Reading an antibody interface on a HIT domain protein

The target is a HIT domain-containing protein from the Parcubacteria group, possibly a single domain of it. Its site combines a helical face with neighbouring loops and a little strand.

Target sequence: MSCIFCKIVKKEIPSDVVYEDEEILGFKDVNPEAPVHLLFVPKKHIEWTDKLSEKDLFFLAKLLSIAKKVAIEKNIFKACKFIFNVGNTGDILHIHLHLLGGWKEKIPRHNI

The binder is an antibody Fv whose heavy chain (HC) and light chain (LC) are each numbered sequentially.

Starting design: VH: QVQLQESGPGLVKPSETLSLTCTVSGFLGSFHFKHWVRQAPGKGLEWLGVILDPDVISYNTPFTSRLTISVDTSKNQFSLKLSSVTAADTAVYYCARATLDDDVHWGQGTLVTVSS VL: EIVLTQSPDFQSVTPKEKVTITCRASQSVSKYLHWYQQKPDQSPKLLIKHASTLESGIPSRFSGSGSGTDFTLTINSLEAEDAATYYCQQLYKFPFTFGQGTKLEIK

This is the structural model for those sequences.
Amino acid sequence: MSCIFCKIVKKEIPSDVVYEDEEILGFKDVNPEAPVHLLFVPKKHIEWTDKLSEKDLFFLAKLLSIAKKVAIEKNIFKACKFIFNVGNTGDILHIHLHLLGGWKEKIPRHNI
Amino acid sequence: QVQLQESGPGLVKPSETLSLTCTVSGFLGSFHFKHWVRQAPGKGLEWLGVILDPDVISYNTPFTSRLTISVDTSKNQFSLKLSSVTAADTAVYYCARATLDDDVHWGQGTLVTVSS
Amino acid sequence: EIVLTQSPDFQSVTPKEKVTITCRASQSVSKYLHWYQQKPDQSPKLLIKHASTLESGIPSRFSGSGSGTDFTLTINSLEAEDAATYYCQQLYKFPFTFGQGTKLEIK
Repeated sequence: MSCIFCKIVKKEIPSDVVYEDEEILGFKDVNPEAPVHLLFVPKKHIEWTDKLSEKDLFFLAKLLSIAKKVAIEKNIFKACKFIFNVGNTGDILHIHLHLLGGWKEKIPRHNI
Repeated sequence: QVQLQESGPGLVKPSETLSLTCTVSGFLGSFHFKHWVRQAPGKGLEWLGVILDPDVISYNTPFTSRLTISVDTSKNQFSLKLSSVTAADTAVYYCARATLDDDVHWGQGTLVTVSS
Repeated sequence: EIVLTQSPDFQSVTPKEKVTITCRASQSVSKYLHWYQQKPDQSPKLLIKHASTLESGIPSRFSGSGSGTDFTLTINSLEAEDAATYYCQQLYKFPFTFGQGTKLEIK
């Protein structure tokens, strides 16, 4: 059990939490690629697969809802990115939603 | 320990709106799947719909024009309204709350009769 | 919508016998299938989740198997208290349909 996000959820690794409920944790990325770079993860270890049910996807829509709420609270919603890295495009398979924003005027065309 | 209880009128006139509330005695979060299911007398179970929060709702197809499911997590309640009812809507109505891992709790059910 | 077809619709069974109930889905539901038991005038009771996981507090004589389209609920040594109607439910794709039910009676 070597998932870094599972360890963060269990509080075994410290994180800078910005949102938490019973099923979802939101925290700052330690290597930010934007002035505001947050991660939202389900507390349960879920990976993208071609077998995910519509129930799973319906639940994962909550990540977008929460990320939107936080983007509005941080006054970045008008110019932000919501990114999922699916499969092995990132190093961590635990589903996580990136919220990126807070650029002054020039928004990067390519990110993480 | 989570308990669910349906409440509302047991008799509804045809063409009116059936309205039920599910009260959860334990914790009810926006991430809980809040279902309504019904069972006509002598018949099988029929899934009506689910809500997580006001922006995340799914209804069974035959009910999309008549069914509204809503939630008030501050009161630990979620509700069902079914408009334009007929005798075919006579059933026992169940509420259920589930986690993503399907830790499911059902209410005891309430019979709603549609009759003049 | 995914249709779940149970077999048999009804079965009268002698105590201590092995009972098998099947549920066939019109398309794959992977392992997203639950089995419920319902006794008269009671709410449904979850027996098996995710095709094969026995719910806490359910007797070990109950078991589930299958994946994809074909699923089985087994009661290895039927008890008198197992007289009930049994339903499968898929949670793979909306709407989360139930099978039509299988009624078991004790001879």

Residues without a chain label belong to the target. The helix presents F58 and F59 among charged E54, K55, D56 and K62, while loops supply D21, E22, E23, K44, I46 and S53. Every structure and binding effect here is computed, not measured. Each variant modifies the best design so far, and only improvements carry forward.

HC S58, in CDR-H2, rests against the target's F58. Is S to F at HC position 58 affinity-enhancing, affinity-reducing or affinity-neutral?

Prediction: Affinity-neutral, so serine stays. The new ring meets the same target residue, and its extra bulk appears to add little.

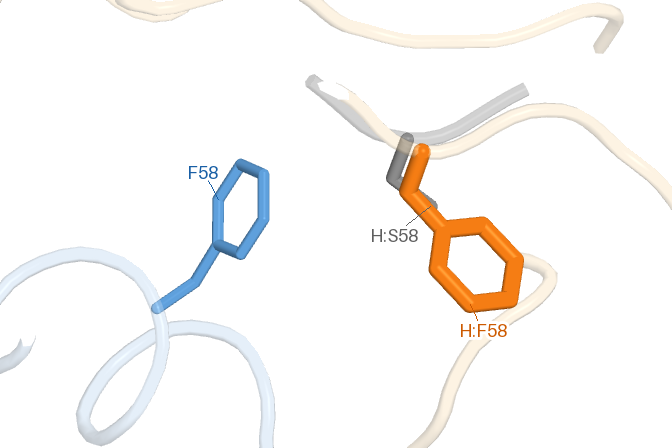
S to F at HC position 58 beside target F58, with the old side chain gray, the new one orange and the target blue. These views use one predicted model apiece and draw its polar contacts as dashes; the text goes by what most predictions agree on, which may be fewer bonds.

HC I57 grazes F58, while LC F94, in CDR-L3, lies against E54 and F58 and makes a backbone hydrogen bond to E54. Does I to M at HC position 57, with F to K at LC position 94, leave affinity intact?

Prediction: No, expected affinity drops. The complex cannot be modelled reliably. Losing the aromatic ring is a plausible cause, but the edits are not separated.

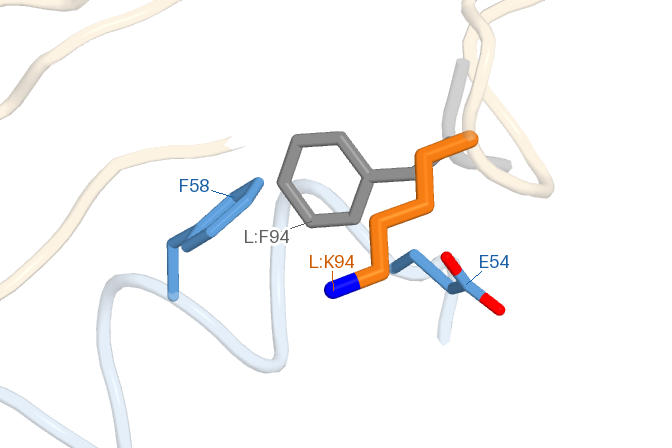
F to K at LC position 94, with target E54 and F58.

LC Y92, in CDR-L3, touches S53, and its backbone hydrogen-bonds to that of E54. What verdict would you give Y to D at position 92?

Prediction: Neutral; computed binding is flat. Contact with S53 goes, but the backbone bond, which needs no ring, survives. Nearby, LC Y32 trades packing against D56 for a hydrogen bond to the K51 backbone.

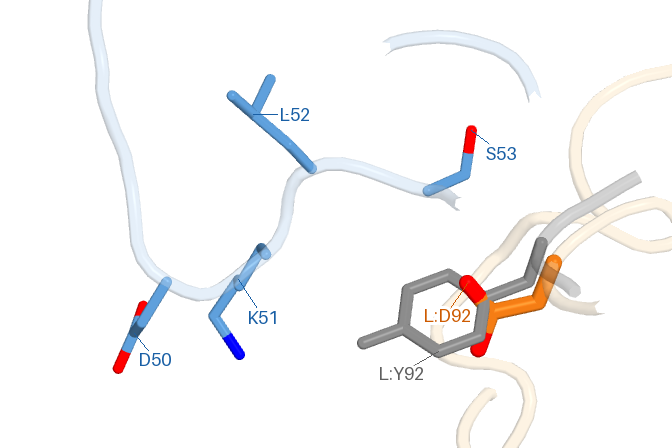
Y to D at LC position 92, with target D50 through S53.

LC Y92 therefore remains against S53. Is Y to Q at position 92 worth pursuing?

Prediction: Not for binding, which is modelled as about the same. Glutamine keeps the S53 contact and the backbone bond, though LC Y32 loses its packing against D56. Both replacements suggest that the backbone matters more here than the side chain.

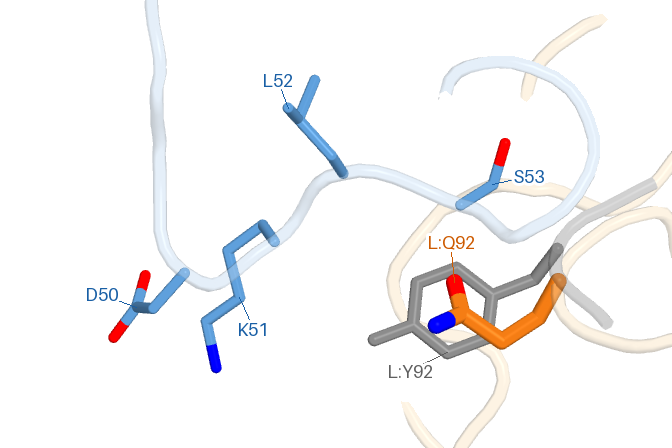
Y to Q at LC position 92, with target D50 through S53.

HC L100, in CDR-H3, touches F59 and makes a backbone hydrogen bond to K55. Imagine a variant differing only by L to Y at position 100. How would its affinity compare?

Prediction: Higher computed affinity, and the edit carries forward. Tyrosine keeps those interactions, lies against K44, I46, K55 and D56, and hydrogen-bonds to D56. Its ring probably fills space that leucine leaves open, while its hydroxyl suits the acidic neighbour. This apparently outweighs the loss of packing between HC F33 and F59 and between HC L52 and K62.

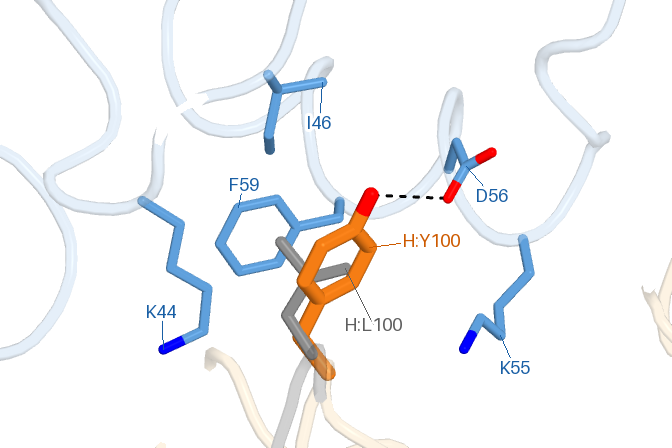
L to Y at HC position 100, with target K44, I46, K55, D56 and F59.

LC L91, in CDR-L3, leans on K55. How would you categorise the effect on affinity of L to N at position 91?

Prediction: Affinity-reducing. Asparagine still touches K55, and HC F33 and HC L52 even gain packing, so the contacts do not explain the result. Perhaps leucine better suits the hydrocarbon stem of lysine.

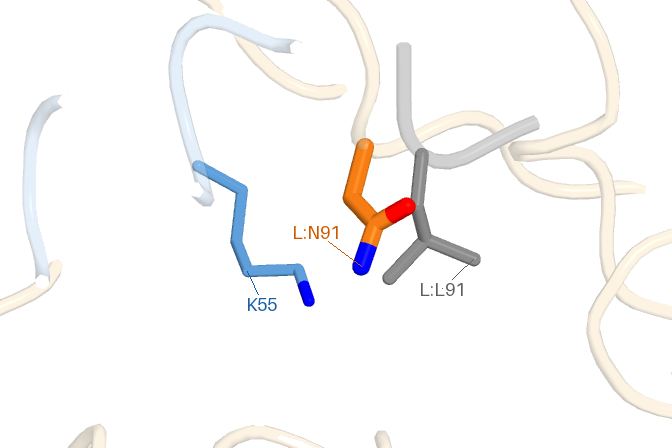
L to N at LC position 91, with target K55.

HC S30, in CDR-H1, hydrogen-bonds to K62, and HC Y100 sits among K44, I46, K55, D56 and F59. Does affinity survive S to V at position 30 together with Y to A at position 100?

Prediction: No, expected affinity drops sharply, and no dependable structure emerges. Valine lacks serine's hydroxyl and alanine cannot fill tyrosine's space, so either edit could contribute.

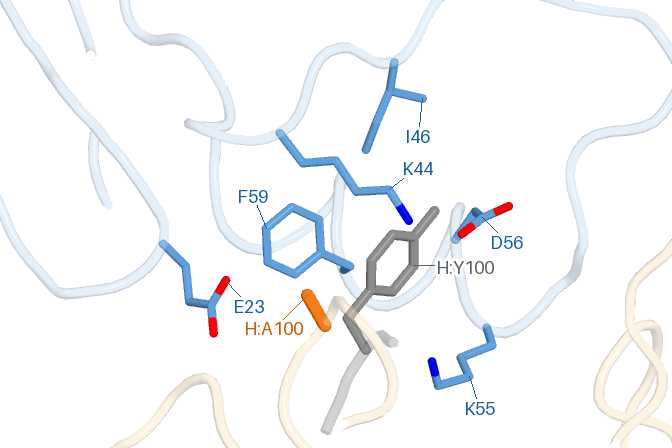
Y to A at HC position 100, with target K44, I46, K55, D56 and F59.

HC F31, in CDR-H1, now touches D21, E23, I24, F59 and K62, while HC V56, in CDR-H2, touches F58. What is your verdict on F to Y at position 31 with V to I at position 56?

Prediction: Favourable; modelled binding goes up, and both edits are kept. Tyrosine retains the ring's contacts, reaches E22 and hydrogen-bonds to D21. Isoleucine extends beyond F58 to A61 and K62. Neighbouring contacts shift, and HC S30 loses its bond to K62. The added hydroxyl, the larger hydrophobic side chain or both could explain the gain.

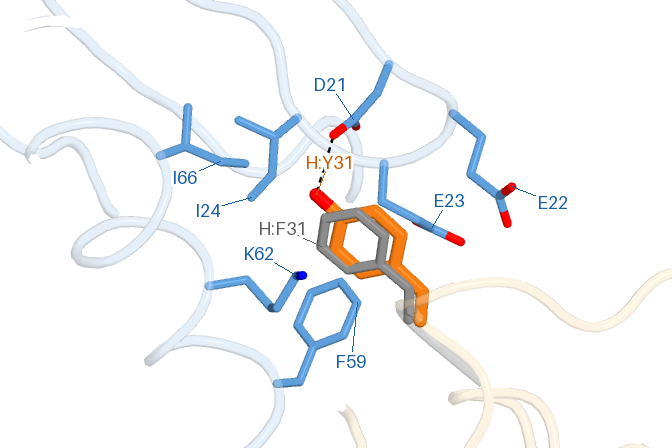
F to Y at HC position 31, with target D21 through I24, F59 and K62.

HC F33, in CDR-H1, now rests on K55 and F58, and HC L52, in CDR-H2, on K62. Is F to S at position 33 with L to V at position 52 worth pursuing?

Prediction: No, it is expected to bind far worse. Valine touches F58 and K62, but serine finds no lasting partner, and HC Y31 loses I24 and F59. New polar links elsewhere, to E22, S65 and K68, seem unable to replace the lost packing.

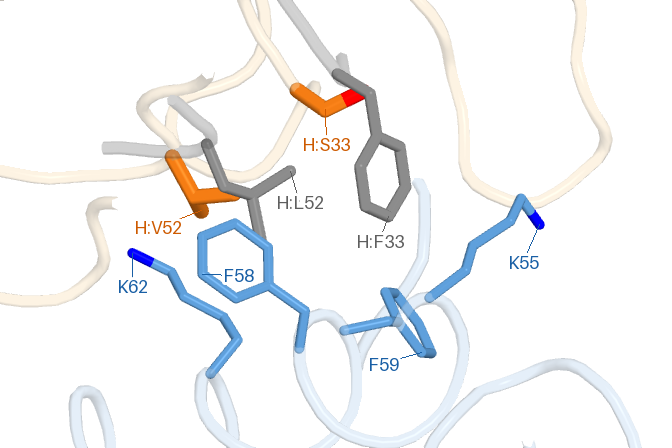
F to S at HC position 33 and L to V at HC position 52, with target K55, F58, F59 and K62.

HC S30 now only brushes K62, while HC D101, in CDR-H3, forms a salt bridge with K44. Imagine S to R at position 30 with D to Y at position 101. How would affinity compare?

Prediction: Far lower computed affinity. With no trustworthy structure, chemistry offers only a guess: tyrosine gives up the charge pairing with K44, and arginine may be repelled by K62.

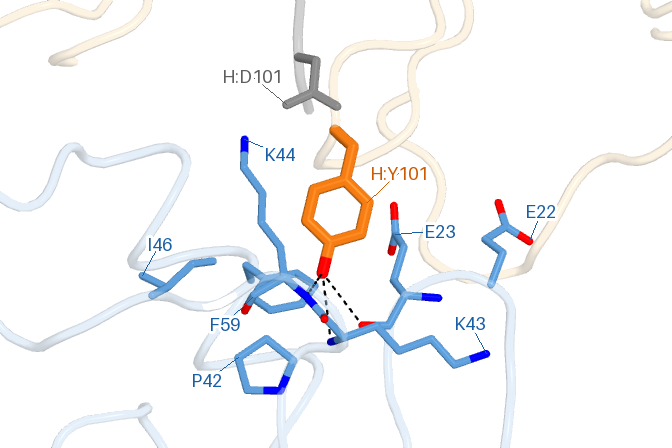
D to Y at HC position 101, with target E22, E23, K44, I46 and F59.

HC D53, in CDR-H2, forms a salt bridge with K62. LC Y32, in CDR-L1, touches S53 and D56 and hydrogen-bonds to the latter. How would you categorise D to E at HC position 53 with Y to Q at LC position 32?

Prediction: Affinity-neutral, so neither is kept. Glutamate preserves the bridge and adds a hydrogen bond to S65, and HC S30 regains its bond to K62. Glutamine merely skims S53 and K55. Gains and losses may cancel.

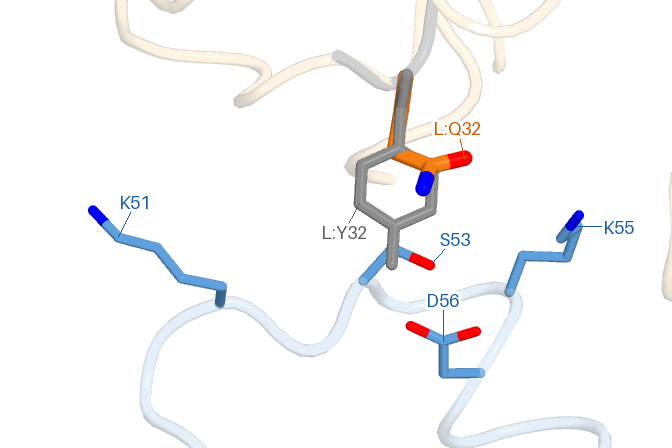
Y to Q at LC position 32, with target K51, S53, K55 and D56.

HC Y31 hydrogen-bonds to D21 and lies between the acidic loop and I24, F59 and K62. Does Y to R at position 31 leave affinity intact?

Prediction: No, modelled affinity falls steeply. Arginine forms a salt bridge with E22 and a backbone hydrogen bond to E23, but gives up D21, I24, F59 and K62. Matching the loop's charge appears to be a poor substitute for a well-seated ring.

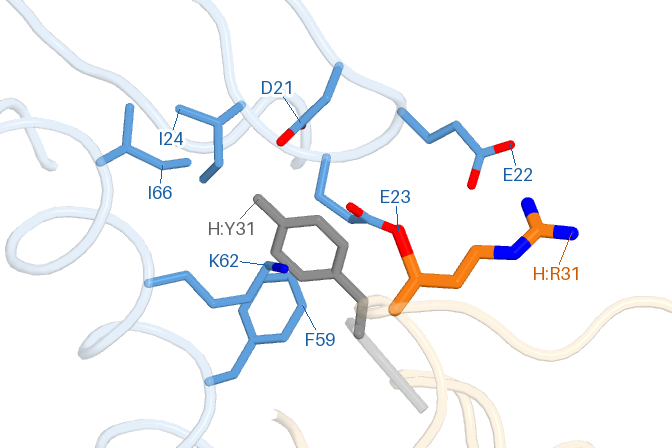
Y to R at HC position 31, with target D21 through I24, F59 and K62.

HC Y100 still contacts K44, I46, K55, D56 and F59. What verdict would you give Y to L at position 100 in the best design so far?

Prediction: Strongly unfavourable; computed binding goes far down. Leucine keeps only the F59 contact and the backbone bond to K55. HC Y31 also loses its D21 bond and its packing against I24 and F59, suggesting that one tyrosine helps seat the other.

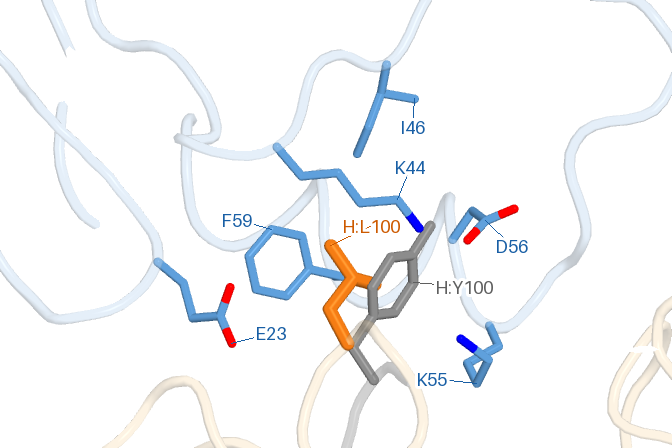
Y to L at HC position 100, with target K44, I46, K55, D56 and F59.

HC I57 scarcely reaches F58, whereas LC F94 presses against both E54 and F58. Is I to W at HC position 57 with F to R at LC position 94 worth pursuing?

Prediction: No, it is expected to bind worse. Tryptophan makes no persistent contact. Arginine keeps the backbone bond and adds a salt bridge with E54, but loses the ring's packing. As with lysine earlier, this suggests a preference for the ring, although both variants also alter HC position 57.

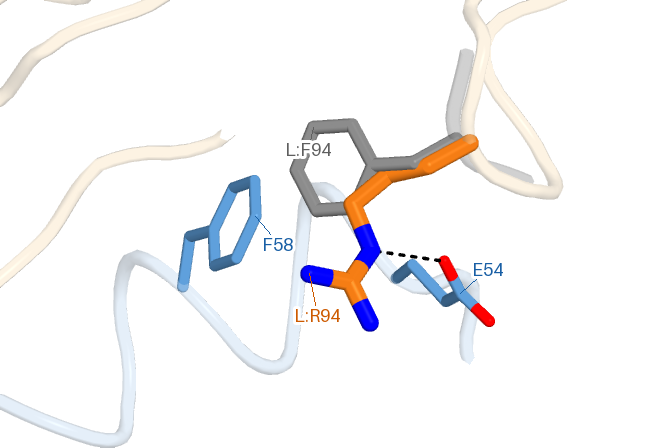
F to R at LC position 94, with target E54 and F58.

HC G29, in CDR-H1, has no stable contact with the target. Imagine only G to S at position 29. How would affinity compare?

Prediction: Higher modelled affinity, and the edit is kept. Serine hydrogen-bonds to E22, HC S30 regains its bond to K62, and HC L52 shifts from K62 to F58. The new hydroxyl probably helps directly, and replacing flexible glycine may also steady the loop.

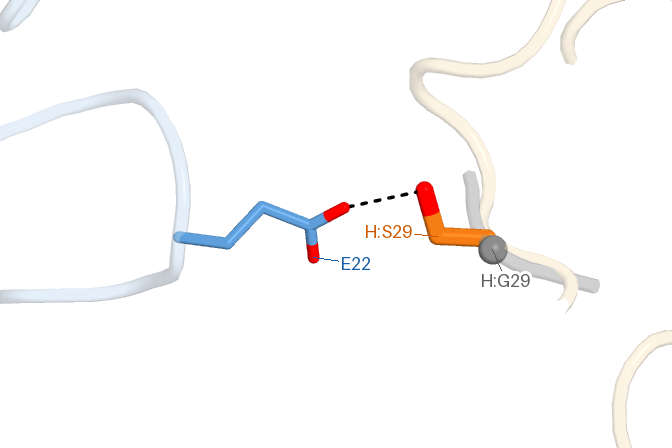
G to S at HC position 29, with target E22.

The best design overall carries four HC edits: G to S at position 29, F to Y at position 31, V to I at position 56 and L to Y at position 100. It is predicted to bind far better than the start, with a confidently modelled interface.

Final design: VH: QVQLQESGPGLVKPSETLSLTCTVSGFLSSYHFKHWVRQAPGKGLEWLGVILDPDIISYNTPFTSRLTISVDTSKNQFSLKLSSVTAADTAVYYCARATYDDDVHWGQGTLVTVSS VL: EIVLTQSPDFQSVTPKEKVTITCRASQSVSKYLHWYQQKPDQSPKLLIKHASTLESGIPSRFSGSGSGTDFTLTINSLEAEDAATYYCQQLYKFPFTFGQGTKLEIK

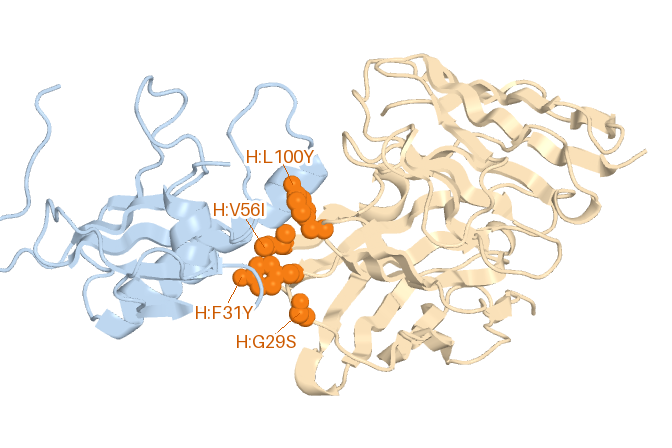
The final complex, with the target pale blue, the binder pale orange and side chains that differ from the start as orange spheres.

The predictions favour tyrosines at HC positions 31 and 100, whose rings meet F59 and whose hydroxyls can pair with D21 and D56 respectively. They also favour serine at HC position 29, beside E22, and leucine over asparagine at LC position 91, against K55. With less certainty, because the evidence comes from paired edits, they support phenylalanine at HC position 33 and LC position 94, isoleucine at HC position 56, and acidic side chains at HC positions 53 and 101 facing K62 and K44. HC position 58 and LC position 92 tolerate the replacements tried. The main thing to avoid is exchanging the central rings for smaller or positively charged side chains, since predicted binding falls even when a new salt bridge forms.